Side-chain substitutions in a minibinder against a Uma2 family endonuclease

The site on this Uma2 family endonuclease from Chloroflexota poses a mixed chemical problem. A helix bearing both aliphatic and amide side chains lies near strands and charged loops, so a binder must cover nonpolar surface while satisfying the polar groups around it. No binding was measured; all structures and effects described here were predicted computationally.

Target sequence: MAVERVRQMSVEAFLDFAEASEYRYEYIDGEPVKMSGGKLNHFRIIHRLQVLLDSLLAVTGCEVIASGMLVRVGESTLVDPDVSVVCGEPQTELGTRVLLNPTLVVEVLSPSSIDHDRVLKLNFYQSVASIQAYLIVEQDEMSVELYTRGEAGWDLRTFSRRDDEIPLDSLNCSLPLRDIYRQIEFGEA

Starting binder sequence: DKLERLKHFLRVYKRTAESYAYAYEYFKERGNEEYLKQAEANYKNYQKRVKELEEEVEEEEEEE

This is the structural model for those sequences.
């Protein structure tokens, strides 16, 4: 079909395209989608999360994976979470370029990400059986959403106070909000 | 503070329900039946929770 040739590319073609590009892409429903750049708080929060999770998981069978590793979430969809955690043996495809089995995925919202990261990724991550928890972290206010598997989909809990701790039961640890947001300034600038 | 925390929960639940409504239309346009069914079920579930939270907020406001 001419429409398929124009609008959809194979996963292999996408990976070659993305590798040759100066920009980072996700692969959504067969199409490359350019990832937006982040602001300073976005990168600071990701760094805080990576350090916290790496420290908490240091002697477990779990490993923190940085941004840039694509995760398969559907037949024609690969996404690039800000942080991933894999417990047990990492399972990959297409060489080691695509991860199949994260246990936790984390997205740090940017001001422009609401339509992309939030709207579709709730559904994408729900379909990946290995994912036990999905964490959405705001950069413009102290606010975190924890989605864990419930009977019919995601159960949602929210955390918004400095003294709150986020329970990551599947990883047998908890994340203090005060540490995620350490030295983060909100507001204008 | 209890009221402010409830209002925050309600805001997030409403936003999540709206995300599932948008996802439903997105997947419908693309013919992705599995994601479509998933988005519809989640939307209904989250709308129910939104209604429950709206009642809790109203009750808390009347106490204050």
């Amino acid at each position: 079909m001419a429409v398929e040739r124009v609008r959809q590319m194979s996963v292999e073609a996408f990976l070659d395209f993305a590798e040759a590009s100066e920009y980072r892409y996700e692969y959504i429903d067969g199409e490359p989608v350019k990832m937006s750049g982040g602001k300073l708080n976005h990168f600071r929060i990701i760094h805080r999360l990576q350090v916290l999770l790496d420290s908490l998981l240091a002697v477990t069978g779990c490993e923190v994976i940085a941004s840039g590793m694509l995760v398969r979430v559907g037949e024609s969809t690969l996404v690039d979470p800000d942080v991933s955690v894999v417990c047990g043996e990492p399972q990959t495809e297409l060489g080691t370029r695509v991860l199949l089995n994260p246990t936790l995925v984390v997205e740090v919202l940017s001001p422009s990400s609401i339509d992309h990261d939030r709207v579709l990724k709730l559904n994408f991550y729900q379909s990946v059986a290995s994912i036990q928890a999905y964490l959405i972290v705001e950069q413009d206010e102290m606010s975190v959403e924890l989605y864990t598997r419930g009977e019919a989909g995601w159960d949602l809990r929210t955390f918004s106070r400095r003294d709150d701790e986020i329970p990551l039961d599947s990883l047998n640890c908890s994340l203090p909000l005060r540490d995620i947001y350490r030295q983060i300034e909100f507001g204008e600038a | 503070d209890k009221l402010e925390r409830l209002k925050h929960f309600l805001r997030v639940y409403k936003r999540t329900a709206e995300s599932y409504a948008y996802a439903y239309e997105y997947f419908k346009e693309r013919g992705n039946e599995e994601y479509l069914k998933q988005a519809e079920a989640n939307y209904k579930n989250y709308q129910k929770r939104v209604k429950e939270l709206e009642e809790e907020v109203e009750e808390e406001e009347e106490e204050e």

The 64-residue binder met the target with two helices. Each mutant was made from, and compared with, the best design so far, called the template. All mutations were in the binder.

Mutating histidine 8 to phenylalanine was predicted to impair binding. In the first helix, His8 had hydrogen-bonded to target Ser143 and rested against Ser160. The phenyl ring lay against target Thr158 and Ser160 but could not form that bond, a possible reason for the decline.

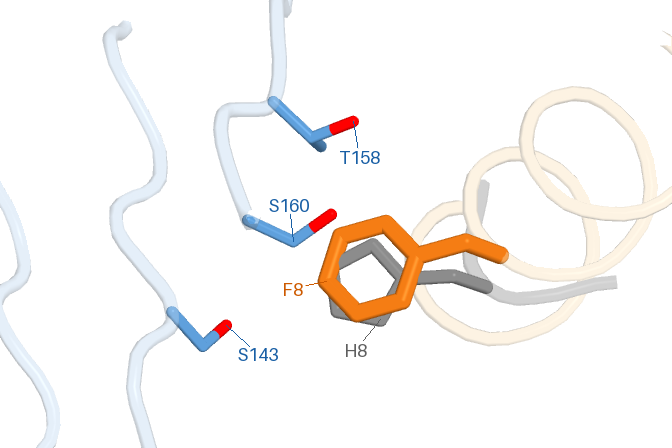
Histidine 8 to phenylalanine beside target Ser143, Thr158 and Ser160, with the old side chain gray, the new one orange and target residues blue. The close-ups each come from a single predicted structure, whose polar contacts are dashed; a bond that most other predictions lack is treated as absent in the text.

With arginine 5 to lysine and glutamine 38 to leucine, computed binding went down sharply. Lys5 kept neither the salt bridge of Arg5 to target Asp164 nor its contact with Arg161. In the second helix, Gln38 had hydrogen-bonded to the side chain and backbone of target Asn123, whereas leucine only grazed Asn123 and Gln126. Either loss could have been responsible.

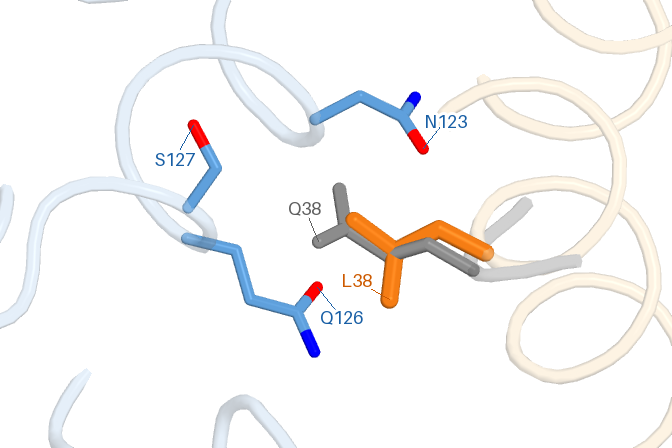
Glutamine 38 to leucine, with target Asn123, Gln126 and Ser127.

Changing valine 12 to isoleucine left computed binding essentially unchanged, and the template was kept. Both side chains sat against target Glu145 and Thr158, so the extra carbon found no new partner.

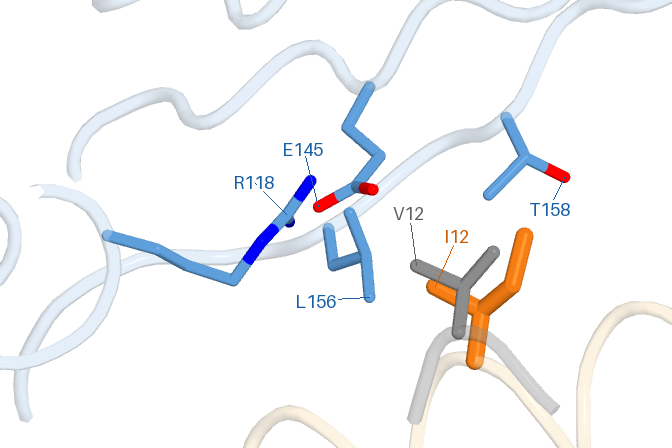
Valine 12 to isoleucine, with target Arg118, Glu145, Leu156 and Thr158.

The mutant combining histidine 8 to phenylalanine with glutamine 38 to leucine was predicted to bind much more weakly. Phe8 touched only target Ser160, and Leu38 lay against target Ser127 without the hydrogen bonds to Asn123. Because Phe8 alone had cost less, losing the glutamine amide probably added to the damage.

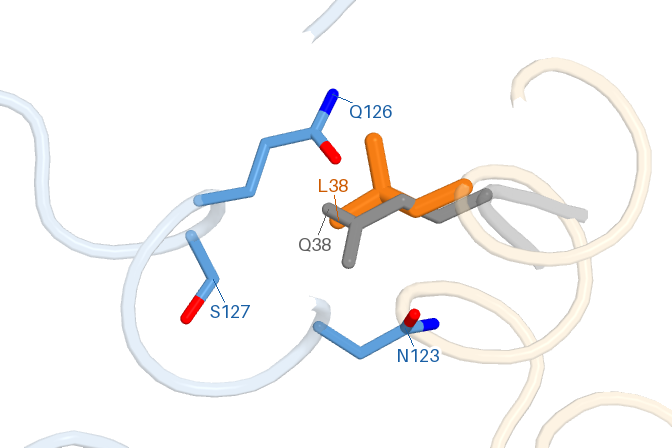
Glutamine 38 to leucine near target Asn123, Gln126 and Ser127.

Serine 19 to methionine, together with asparagine 32 to glutamine, lowered computed binding. Methionine filled out the marginal contact of Ser19 with target Arg118, Val119 and Leu122, and Gln32, in the binder's loop, gained a hydrogen bond to target Asp29. However, binder Arg15 and Thr16 lost their contacts with Arg118, suggesting that the larger side chain disturbed its neighbors.

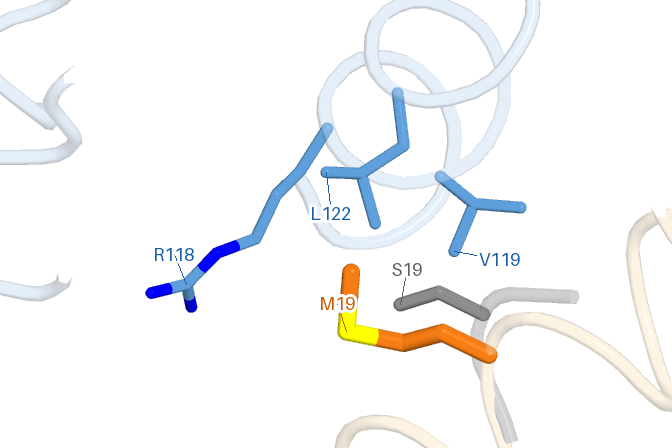
Serine 19 to methionine, with target Arg118, Val119 and Leu122.

Glutamate 18 to lysine had no appreciable effect on computed binding and was not adopted. Neither residue made lasting contact with the target, which probably explains why the charge reversal was tolerated.

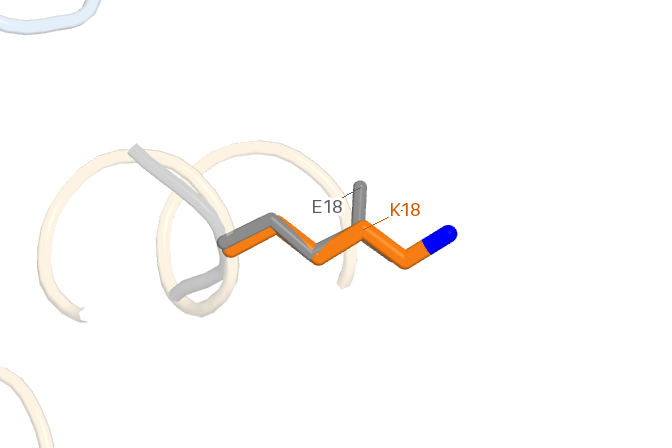
Glutamate 18 to lysine, with no target residue near enough to be drawn.

Arginine 5 to glutamate and glutamine 38 to glycine were together predicted to impair binding severely. Glu5 replaced a like-charge approach to target Arg161 with a salt bridge, although the bridge to Asp164 was gone. Gly38 offered nothing to target Asn123 or Gln126, and glycine also tends to destabilize helices. Any benefit of the new charge pair was evidently outweighed.

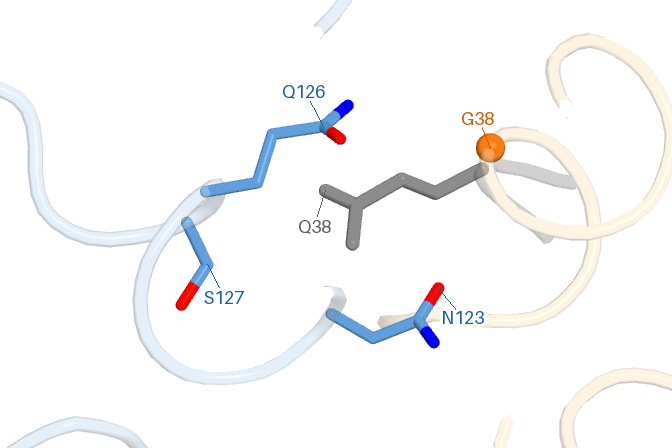
Glutamine 38 to glycine, with target Asn123, Gln126 and Ser127.

Computed binding went down when arginine 30 was changed to glutamine. From the end of the first helix, Arg30 had formed a salt bridge with target Asp29, which the shorter, neutral glutamine scarcely reached. Several polar contacts elsewhere also disappeared, so this ion pair may have helped to seat the whole helix.

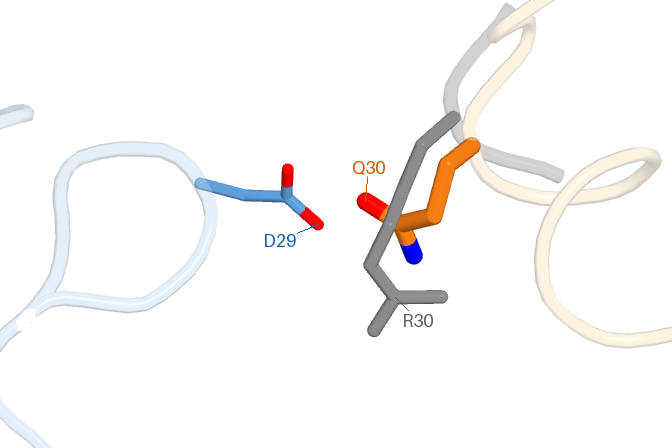
Arginine 30 to glutamine, with target Asp29.

A mutant carrying serine 19 to threonine and tyrosine 26 to isoleucine was predicted to bind far more weakly. Thr19 pressed against target Arg118 and Val119, and Ile26 still met target Leu120, but binder Thr16 lost its hydrogen bond to Arg118 and binder Phe27 lost contact with target Phe124. Both new residues are beta-branched and may have fitted the helix poorly; their effects were not separated.

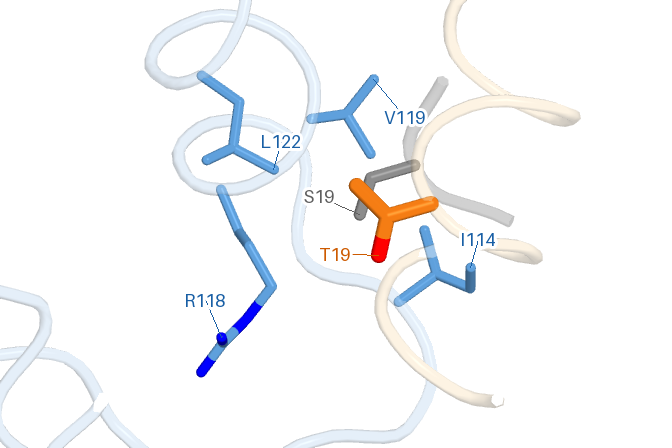
Serine 19 to threonine, with target Ile114, Arg118, Val119 and Leu122.

Asparagine 42 to tyrosine caused a large fall in computed binding. Asn42, in the second helix, had hydrogen-bonded to target Gln126. The mutant could not be placed reliably on the target, so crowding by the large ring is only a conjecture.

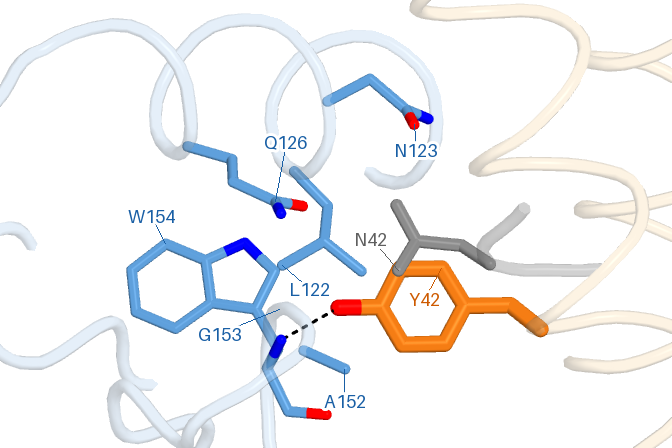
Asparagine 42 to tyrosine, with target Leu122, Asn123, Gln126 and Trp154 among the residues drawn.

Phenylalanine 9 to alanine, paired with glutamate 18 to lysine, was predicted to improve binding, and this mutant became the template. Phe9 had rested on target Thr158, which alanine hardly touched, while Lys18 again had no partner. Binder His8 gained packing against target Ser143, and binder Gln38 a hydrogen bond to target Gln126. Since Lys18 alone had been neutral, removing the ring was the likelier cause, perhaps by letting the helix settle.

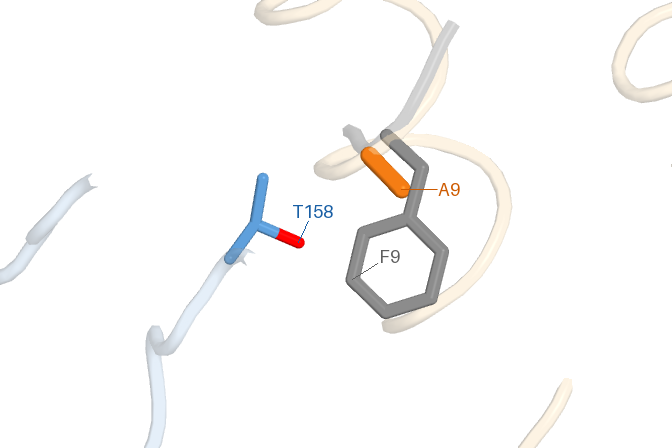
Phenylalanine 9 to alanine, with target Thr158.

With tyrosine 46 to phenylalanine, computed binding went up, and this mutation was also carried forward. The ring stayed on target Leu156 but gave up its hydroxyl's hydrogen bond to the backbone of target Trp154. Binder Asn42 bonded to that backbone instead, and Gln38 replaced Tyr35 as the binder's partner for target Ser127. Removing the hydroxyl may have allowed the second helix a better fit.

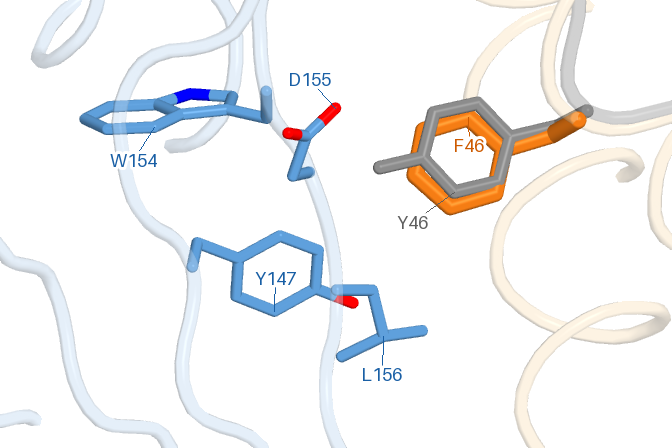
Tyrosine 46 to phenylalanine, with target Tyr147, Trp154, Asp155 and Leu156.

The histidine 8 to isoleucine mutant was predicted to bind more weakly than this new template. Isoleucine lost both the hydrogen bond and the packing against target Ser143 and merely brushed Thr158 and Ser160. A branched aliphatic group appeared to suit this hydroxyl-rich patch poorly.

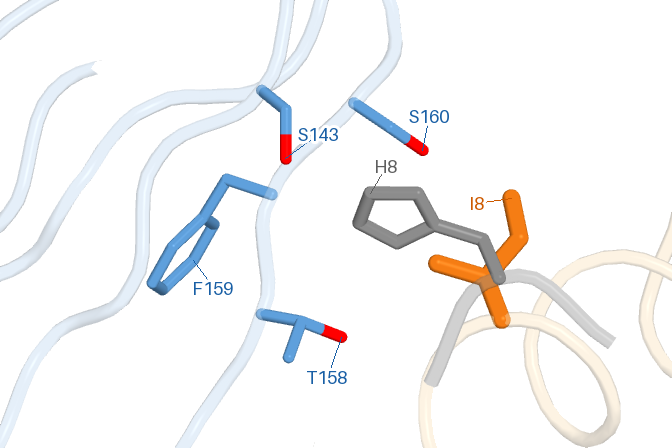
Histidine 8 to isoleucine, with target Ser143, Thr158, Phe159 and Ser160.

Tyrosine 13 to histidine with asparagine 45 to leucine made little difference to computed binding, and neither was retained. His13 kept the contact with target Leu156 but not the hydrogen bond to its backbone, and position 45 remained at the fringe of target Trp154. The bond from binder Asn42 to Trp154 also vanished, suggesting that it did not by itself explain the benefit of Phe46.

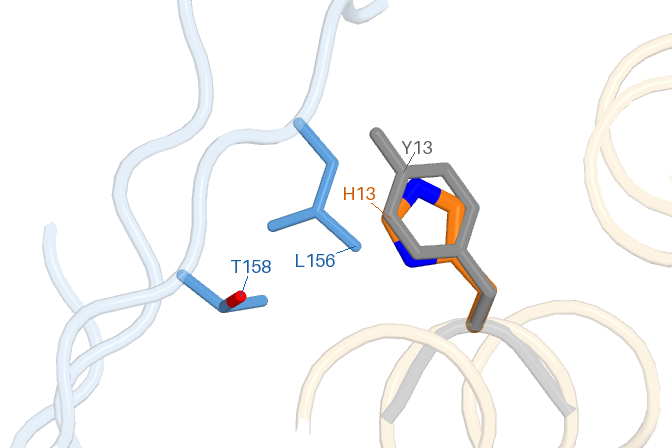
Tyrosine 13 to histidine, with target Leu156 and Thr158.

Computed binding held steady with arginine 11 to lysine, leaving the template as it was. Lysine preserved the salt bridge to target Glu141, so either cation appeared to serve.

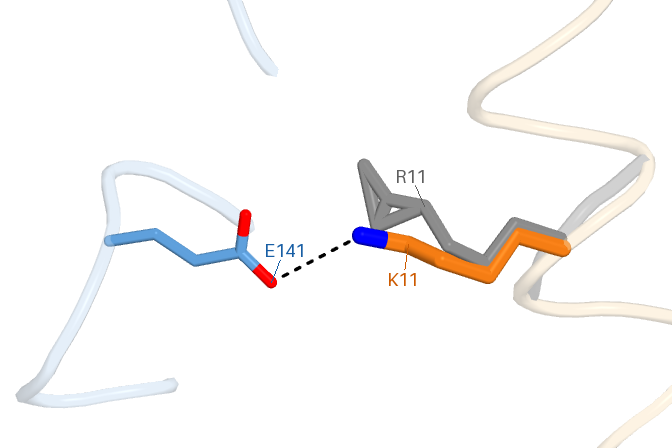
Arginine 11 to lysine, with target Glu141.

Alanine 9 to leucine plus glutamine 38 to histidine was predicted to impair binding greatly. Leu9 restored contact with target Thr158, while His38 stayed against target Gln126 but lost the hydrogen bonds to Asn123 and Ser127. Renewed bulk at position 9 and the loss of the amide could both have contributed.

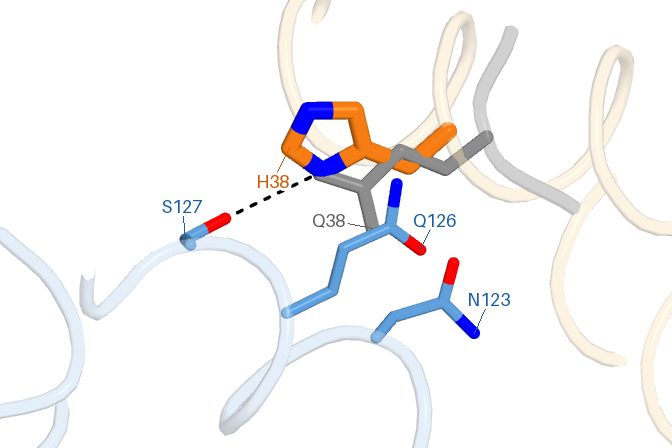
Glutamine 38 to histidine, with target Asn123, Gln126 and Ser127.

For tyrosine 20 to phenylalanine with alanine 41 to valine, computed binding stayed about level, and the template was unchanged. Phe20 covered target Leu122 as tyrosine had, implying that the hydroxyl was dispensable. Val41 made fuller contact with target Ala152 without evident benefit.

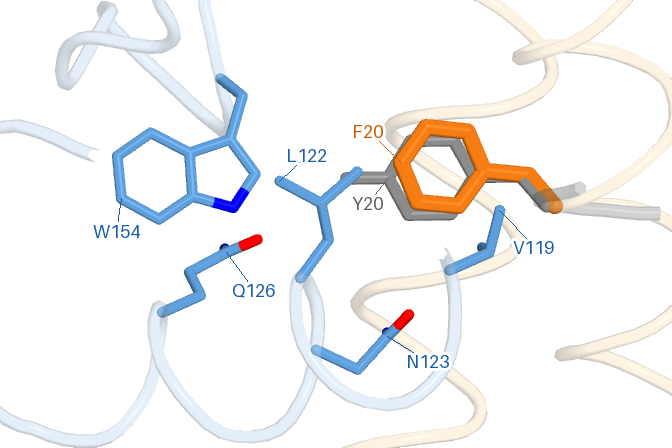
Tyrosine 20 to phenylalanine, with target Val119, Leu122, Asn123, Gln126 and Trp154.

Histidine 8 to phenylalanine, now accompanied by glutamate 64 to glutamine, was predicted to leave binding much the same and was not kept. The terminal residue 64 had no stable target contact in either form. Phe8 again lacked the hydrogen bond to target Ser143, but this time packed against it as well as Thr158 and Ser160, which may have compensated in this template.

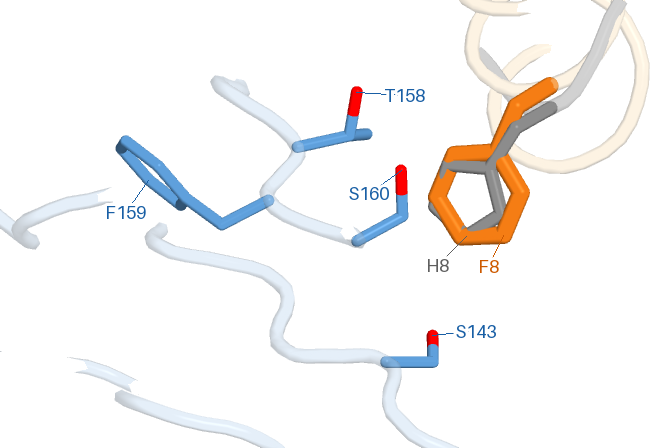
Histidine 8 to phenylalanine, with target Ser143, Thr158, Phe159 and Ser160.

The best design therefore carried phenylalanine 9 to alanine, glutamate 18 to lysine and tyrosine 46 to phenylalanine. It was predicted to bind much more tightly than the starting design, with a confidently modelled interface.

Final binder sequence: DKLERLKHALRVYKRTAKSYAYAYEYFKERGNEEYLKQAEANYKNFQKRVKELEEEVEEEEEEE

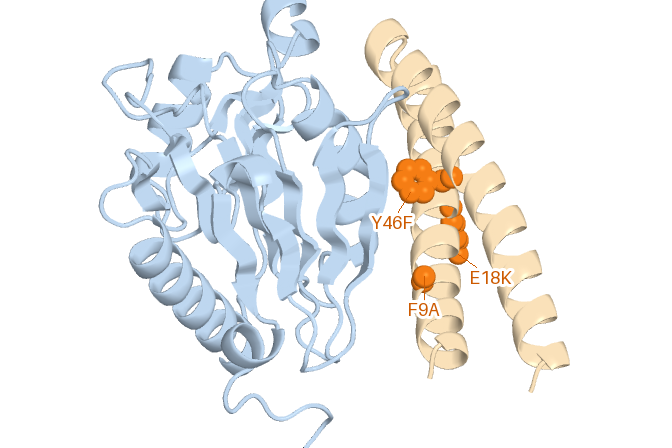
The final complex, with the target pale blue, the binder pale orange and side chains that differ from the start as orange spheres.

Overall, the predictions favored amides facing the polar part of the target helix, with binder Gln38 at target Asn123 and Ser127 and binder Asn42 at target Gln126. Every mutant lacking Gln38 fared much worse, although each carried a second mutation. Positive charge suited the acidic residues, with Arg30 opposite target Asp29 and arginine or lysine at position 11 opposite target Glu141; binder Arg15, never varied, paired with target Glu138 and Glu145. Binder aromatics at 20, 22, 26, 27 and 35 covered the nonpolar side of the target helix from Val119 to Phe124.

Elsewhere the predictions favored modest side chains: alanine at 9 beside target Thr158, phenylalanine over tyrosine at 46 against target Leu156, and histidine as the most dependable choice at 8 beside target Ser143. They argued against tyrosine at 42, isoleucine at 8 and glutamine at 30 and, less firmly because the mutations were paired, against enlarging positions 9 and 19.